# Fitting a minibinder to a mussel fibrinogen-like domain

How can a small protein hold on to a surface built largely from loops, where acidic side chains and exposed backbone lie beside cysteines and aromatic rings? Polar groups that give up water need new partners, while nonpolar ones need a matching shape. This was the problem posed by a site on the fibrinogen C-terminal domain-containing protein of Dreissena polymorpha.

Target sequence: MNVYCVVDSKNKRWMVIQRRKDGSVDFNRTWANYKAGFGDLSGEFWLGNEHIYQLTKDKPRQLRIDMEMFNGTKRYALYSEFKISSESEKYKLHLAGYTGDAGDCLLTACYGYGHVHSGQSFSTFDRDNDRDSNCCACVFVGGWWFNDCFNAYLNGKYFKEKDSMPYGKGINWFKINEWSTSLKFVQMSMR

Starting binder sequence: QLTKVERTTLLLKKIQEKGKEFGLTDFQIEIIKIGVVQYKSENFKEYLKTHGKYTEDENGNIRFIILPSEKGEVIYDAKTEEIYLKPN

Structure prediction before any mutation:
Amino acid sequence: MNVYCVVDSKNKRWMVIQRRKDGSVDFNRTWANYKAGFGDLSGEFWLGNEHIYQLTKDKPRQLRIDMEMFNGTKRYALYSEFKISSESEKYKLHLAGYTGDAGDCLLTACYGYGHVHSGQSFSTFDRDNDRDSNCCACVFVGGWWFNDCFNAYLNGKYFKEKDSMPYGKGINWFKINEWSTSLKFVQMSMR
Amino acid sequence: QLTKVERTTLLLKKIQEKGKEFGLTDFQIEIIKIGVVQYKSENFKEYLKTHGKYTEDENGNIRFIILPSEKGEVIYDAKTEEIYLKPN
Repeated sequence: MNVYCVVDSKNKRWMVIQRRKDGSVDFNRTWANYKAGFGDLSGEFWLGNEHIYQLTKDKPRQLRIDMEMFNGTKRYALYSEFKISSESEKYKLHLAGYTGDAGDCLLTACYGYGHVHSGQSFSTFDRDNDRDSNCCACVFVGGWWFNDCFNAYLNGKYFKEKDSMPYGKGINWFKINEWSTSLKFVQMSMR
Repeated sequence: QLTKVERTTLLLKKIQEKGKEFGLTDFQIEIIKIGVVQYKSENFKEYLKTHGKYTEDENGNIRFIILPSEKGEVIYDAKTEEIYLKPN
């Protein structure tokens, strides 16, 4: 398996598992596509849930999420423990140990009541495992660890700066851009 | 019996068709899809404080979801699953 790695300012190596930057790749994909991975390692991509599982199953890794708004504002979230469960357990998200300046929208409920992303199963439009009475992936058109439905959603439709975005339909981290705008850049990486 | 995916897909299709019939933009139709799909979520009440309103029946169950549009109020009846426009 080919991977994309970056080295941070402290010479630590990070494996990139997801990137959003220009809308070149369609993220409204099947369970099978999210399992195997899709896109282009030099552009936009999803590494693949099975690969992430195999790489995190024996030892939780750190997860870093870098985010940028169109106005140039940059924020990050860092989780000291990250893994996902097997496919039979629906690639359930496990996180711990938040730090960063983005505000924690995955391990705590950063909008509304008490439903967090950590502990949720992965869902796609063709395999719904969310907490909602309706299909979150069908409305928000992508694969994610939906609850009912999200406080952060990084696999949504890519909107450019001048595009009109219906609230919540894009790439959102509530504490950064709420529901009214989409993020310009996202990179999820693990070590 | 319809699965959750089948039921949601049919509801989204109905909203799309009725929204076009009402003369709504694609942007407005997508907002209505969110409101109608999310109405049972605990986070829905926080969303509605800024984006719409709802009514309850005598038992406290949500009956009508009322969403603004440029053409008037779009009303979803949770009991009948029908969608109406109350014009401006």

All structures and binding effects described here came from computational prediction, with none measured at the bench. The binder had 88 residues, so every residue numbered above 100 belongs to the target.

## Helices 1 and 3 against the target's loops

In round 1, the binder was altered by T8->N in helix 1, and its predicted grip tightened. Threonine had hydrogen-bonded to target N134 and the backbone of C135 while resting on C135. Asparagine kept all of this and added packing against N134, perhaps fitting the loop more closely. This variant became the running best.

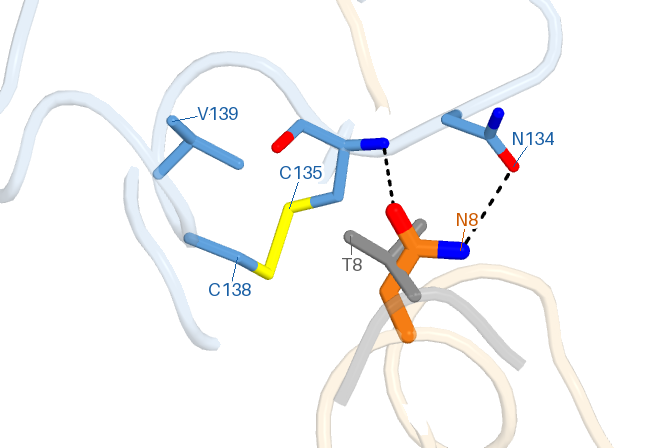
Binder T8->N is shown with the old side chain gray, the new one orange, and target N134, C135, C138 and V139 blue. Here and below, any dashes link polar atoms that lie close in one sampled model; the description keeps to bonds found in a majority of the models.

Round 2 brought N43->K in helix 3, which made little difference to predicted binding. Both side chains lay against target Y111 and Y167. Lysine traded W179 for F174 and formed a salt bridge with E178, but binder Q38 lost its hydrogen bond to the D148 backbone. Gains and losses may have cancelled, and N43 stayed.

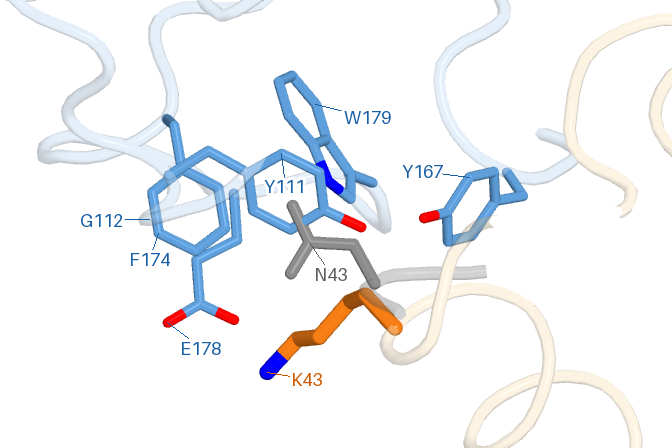
N43->K is shown among target Y111, Y167, F174, E178 and W179.

Round 3 checked K4->F in helix 1 and flagged computed affinity as sharply down. Lysine had formed salt bridges with target D128 and D130 and a hydrogen bond to the D132 backbone. Phenylalanine still touched the loop, but an uncharged ring with no donor probably suited these oxygens poorly. K4 was retained.

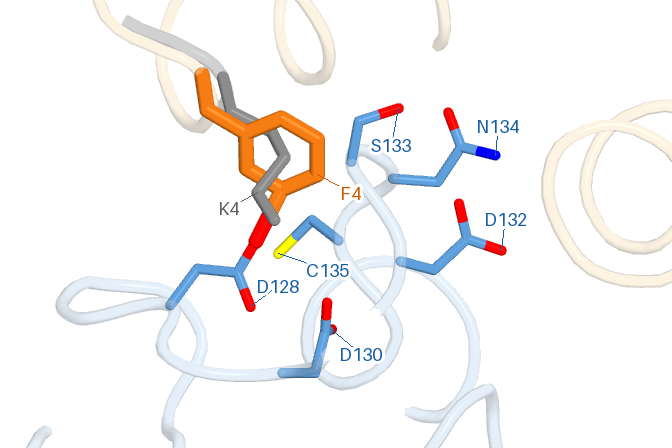
K4->F is shown beside target D128, D130 and D132 through C135.

Against the running best, round 4's N8->L variant lost heavily on predicted affinity and was dropped. Leucine leaned on target C135 and C138 but could not reproduce asparagine's hydrogen bonds, and neighboring binder R7 also lost its bond to N134. A purely nonpolar side chain seemed a poor match for this loop edge.

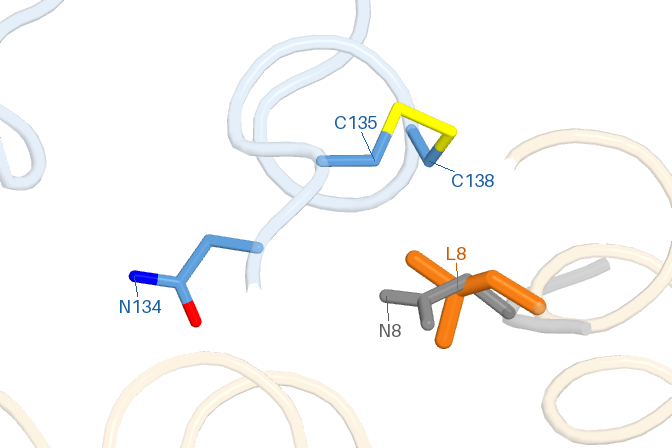
N8->L is shown with target N134, C135 and C138.

## Helix 2 and the loops around target P166 and N134

After F27->I in round 5, the binder showed a large loss in predicted affinity, so F27 stayed. At this helix 2 position, both residues contacted target S164, M165 and P166, which left the loss unexplained locally. The flat ring may have covered that stretch better, and the disappearance of binder N8's hydrogen bonds suggested a wider shift.

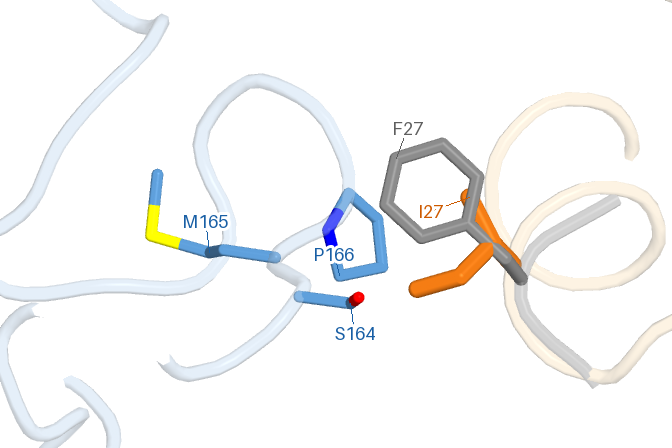
F27->I is shown against target S164, M165 and P166.

Round 6 altered the binder with R7->P, F27->M and V36->I, greatly loosening its modelled grip. Proline gave up arginine's hydrogen bonds to target N134 and the S133 backbone, and may also have strained helix 1. M27 and I36 kept their predecessors' partners. No single mutation could be blamed, and none was kept.

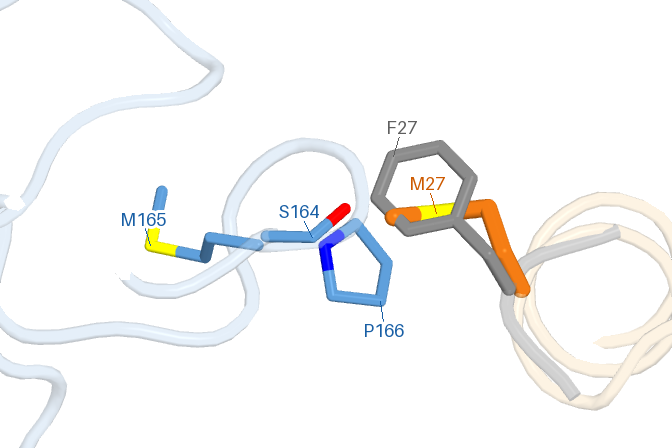
F27->M is shown against target S164, M165 and P166.

Consider round 7's V36->H, V37->N and N43->Y, which together badly hurt predicted binding. In helix 2, V37 had nestled among target residues including V139, F140 and C149. Asparagine kept only the V139 packing and hydrogen-bonded to D132. H36 added a bond to N134, while Y43 exchanged Y167 and W179 for F174. The new polar contacts plausibly failed to repay the lost packing, and the set was discarded.

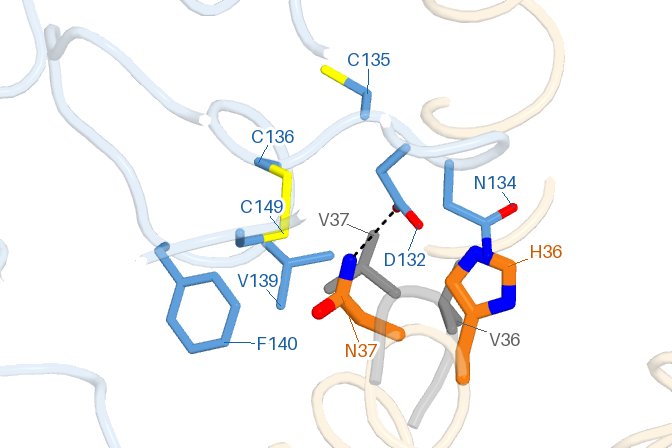
V37->N and V36->H are shown near target D132, N134, V139, F140 and C149.

The check on N8->K, V36->L and E81->Q in round 8 returned a roughly flat affinity prediction. K8 touched target C135 without hydrogen bonds, L36 only grazed N134, and Q81 in strand 4 lost a faint N134 contact. Even binder K4's salt bridges disappeared. The contacts did not explain the tie, a warning against treating any one bond as indispensable. The running best was unchanged.

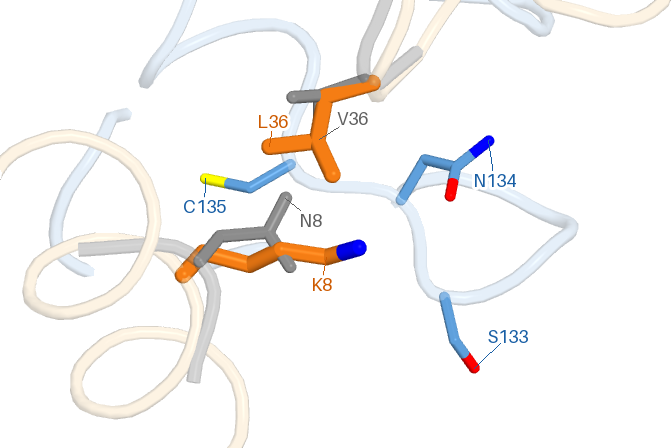
N8->K and V36->L are shown with target S133, N134 and C135.

Set against the running best, the R7->Q variant of round 9 lost by a wide margin on predicted affinity. Arginine had bonded to target N134 and the S133 backbone. The variant could not be placed reliably, so the value of arginine's reach or charge remained an inference. R7 stayed.

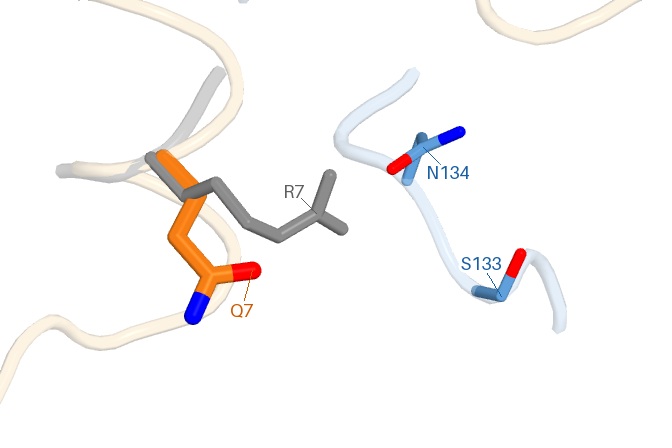
R7->Q is laid onto the earlier design's pose beside target S133 and N134.

## The aromatic surface at target F140 and Y167

After round 10's F27->N, Q38->M and H51->D, expected affinity fell far below the running best. N27 scarcely reached target S164 through P166. In helix 2, M38 kept F140 and traded Y167 for C149, but lost glutamine's bond to the D148 backbone. D51 in helix 3 gained packing and a hydrogen bond with Y167. The losses presumably outweighed that gain, though their shares were unclear, and all three mutations were dropped.

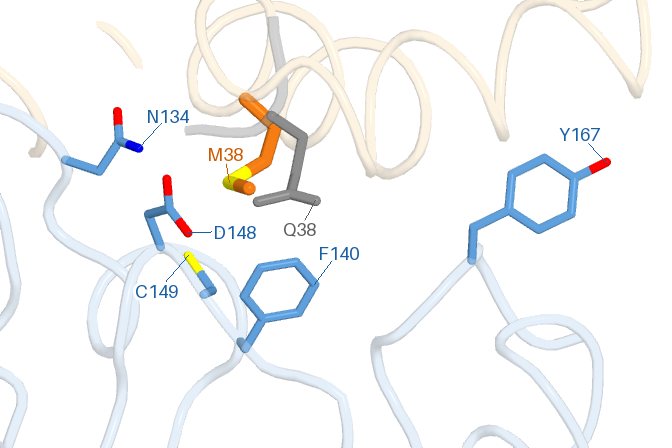
Q38->M is shown among target F140, D148, C149 and Y167.

In round 11, the binder was changed by F44->K in helix 3, and its predicted hold became far weaker. Phenylalanine had rested against target Y167, whereas the lysine variant gave no trustworthy pose. A charge may have disrupted this aromatic pairing or the binder's own packing. F44 was retained.

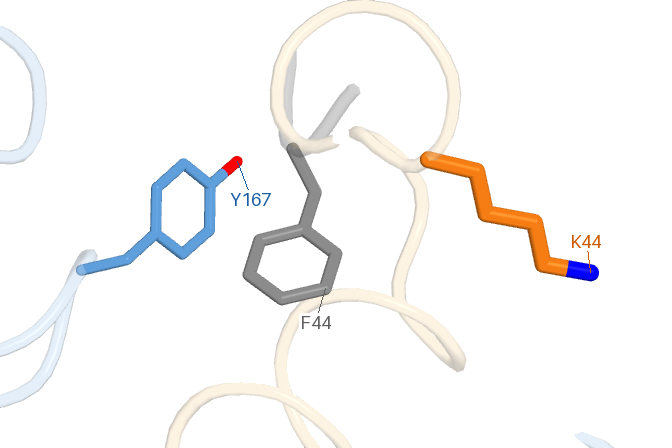
F44->K is laid onto the earlier design's pose beside target Y167.

Round 12 turned to I34->V in helix 2, which helped predicted binding. Isoleucine had touched target F140, P166, Y167 and K169, while valine, one carbon smaller, kept only the two aromatics. Fewer contacts did not explain a gain, although the smaller group may have sat more comfortably. V34 was carried forward.

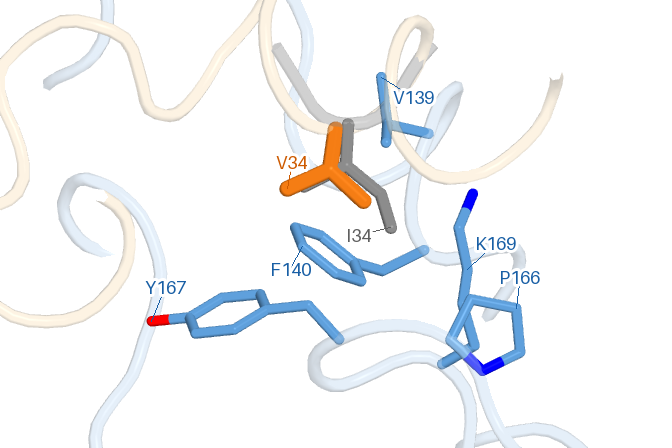
I34->V is shown with target F140, P166, Y167 and K169.

## Along the target from D128 to V139

Round 13 checked N8->T, E21->K and V36->T and flagged computed affinity as up. The restored threonine made the same contacts with target N134 and C135 as asparagine had. T36 kept its backbone hydrogen bond to N134 but stopped packing there, and position 21 in helix 1 had no stable target contact before or after. Binder K4 gained a bond to the D130 backbone, and binder V5 reached F125. All three mutations entered the running best with shared credit, so this did not show that threonine beat asparagine.

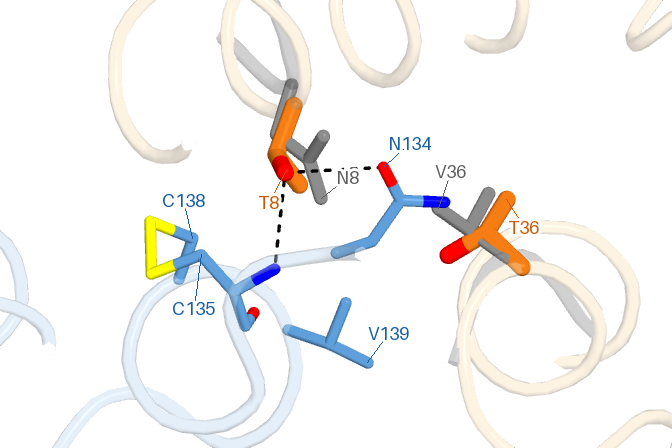
N8->T and V36->T are shown with target N134, C135, C138 and V139.

Against this running best, round 14's L12->F variant lost badly on predicted affinity and was set aside. Both side chains reached from helix 1 to target C138 and V139, but binder K4 and T8 lost contacts with N134. The bulkier ring may have nudged the helix out of position.

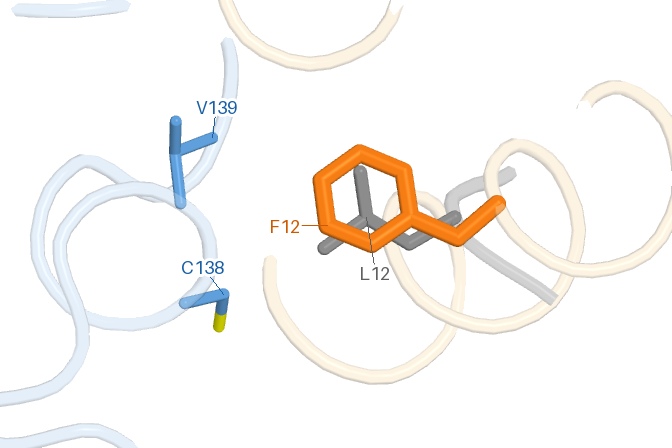
L12->F is shown against target C138 and V139.

After V37->H in round 15, the binder showed a steep drop in modelled affinity. Histidine kept valine's packing partners and added hydrogen bonds to target D132 and the N134 backbone, yet binder T8 lost its hold on N134. Accommodating a larger, polar ring probably cost more than those bonds returned. V37 stayed.

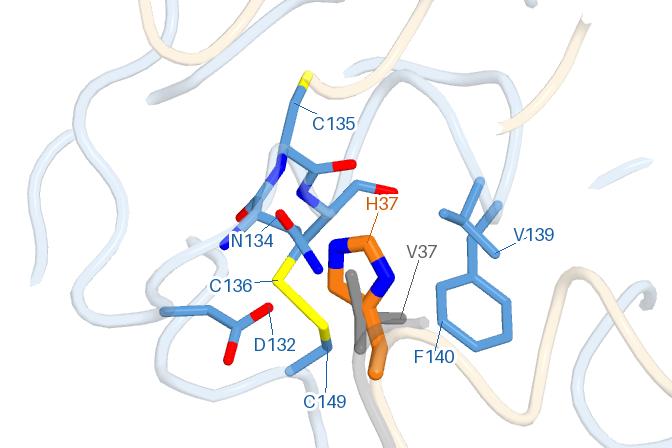
V37->H is shown among target D132, N134, C136, V139 and C149.

Round 16 altered the binder with K4->R, S41->D and E81->D, loosening its predicted grip. Arginine preserved the salt bridges to target D128 and D130 and added a bond to the S133 backbone, but lost lysine's packing. Loop residue D41 bonded to H115 and Y167, where serine had only brushed Y167, while the shorter D81 lost its bond to N134. The cause could not be isolated, and none of these mutations was kept.

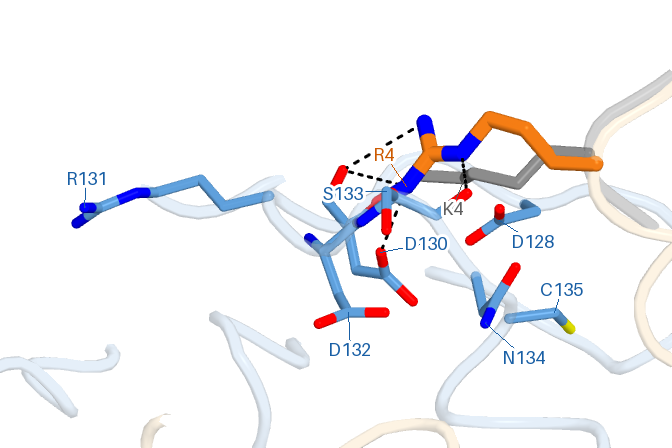
K4->R is shown beside target D128, D130, D132 and S133.

## The interface as a whole

The best design overall came from round 13 and was predicted to bind far better than the start, with a confidently modelled interface. It carried E21->K, I34->V and V36->T, position 8 having returned to threonine.

Final sequence: QLTKVERTTLLLKKIQEKGKKFGLTDFQIEIIKVGTVQYKSENFKEYLKTHGKYTEDENGNIRFIILPSEKGEVIYDAKTEEIYLKPN

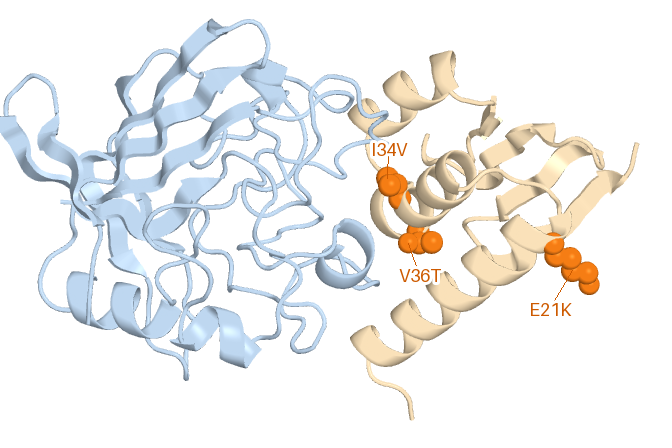
The final complex is shown with the target pale blue, the binder pale orange, and side chains that differ from the start as orange spheres.

Along the target's acidic loop, the predictions favored hydrogen-bond donors from helix 1: lysine at binder position 4, arginine at 7, and threonine or asparagine at 8. Around target C138 through F140, they favored modest aliphatic side chains, with leucine at 12 and valine at 34 and 37. Phenylalanine was preferred at 27, against S164 through P166, and at 44, against Y167. Binder Q38 also supplied packing and a bond to the target backbone, though it was never mutated alone.

The predictions argued against a ring at 4 or 12, leucine at 8, glutamine at 7, isoleucine at 27, a polar side chain at 37 and lysine at 44. Across this site, they appeared to reward a side chain that fit its space more than one that simply added contacts.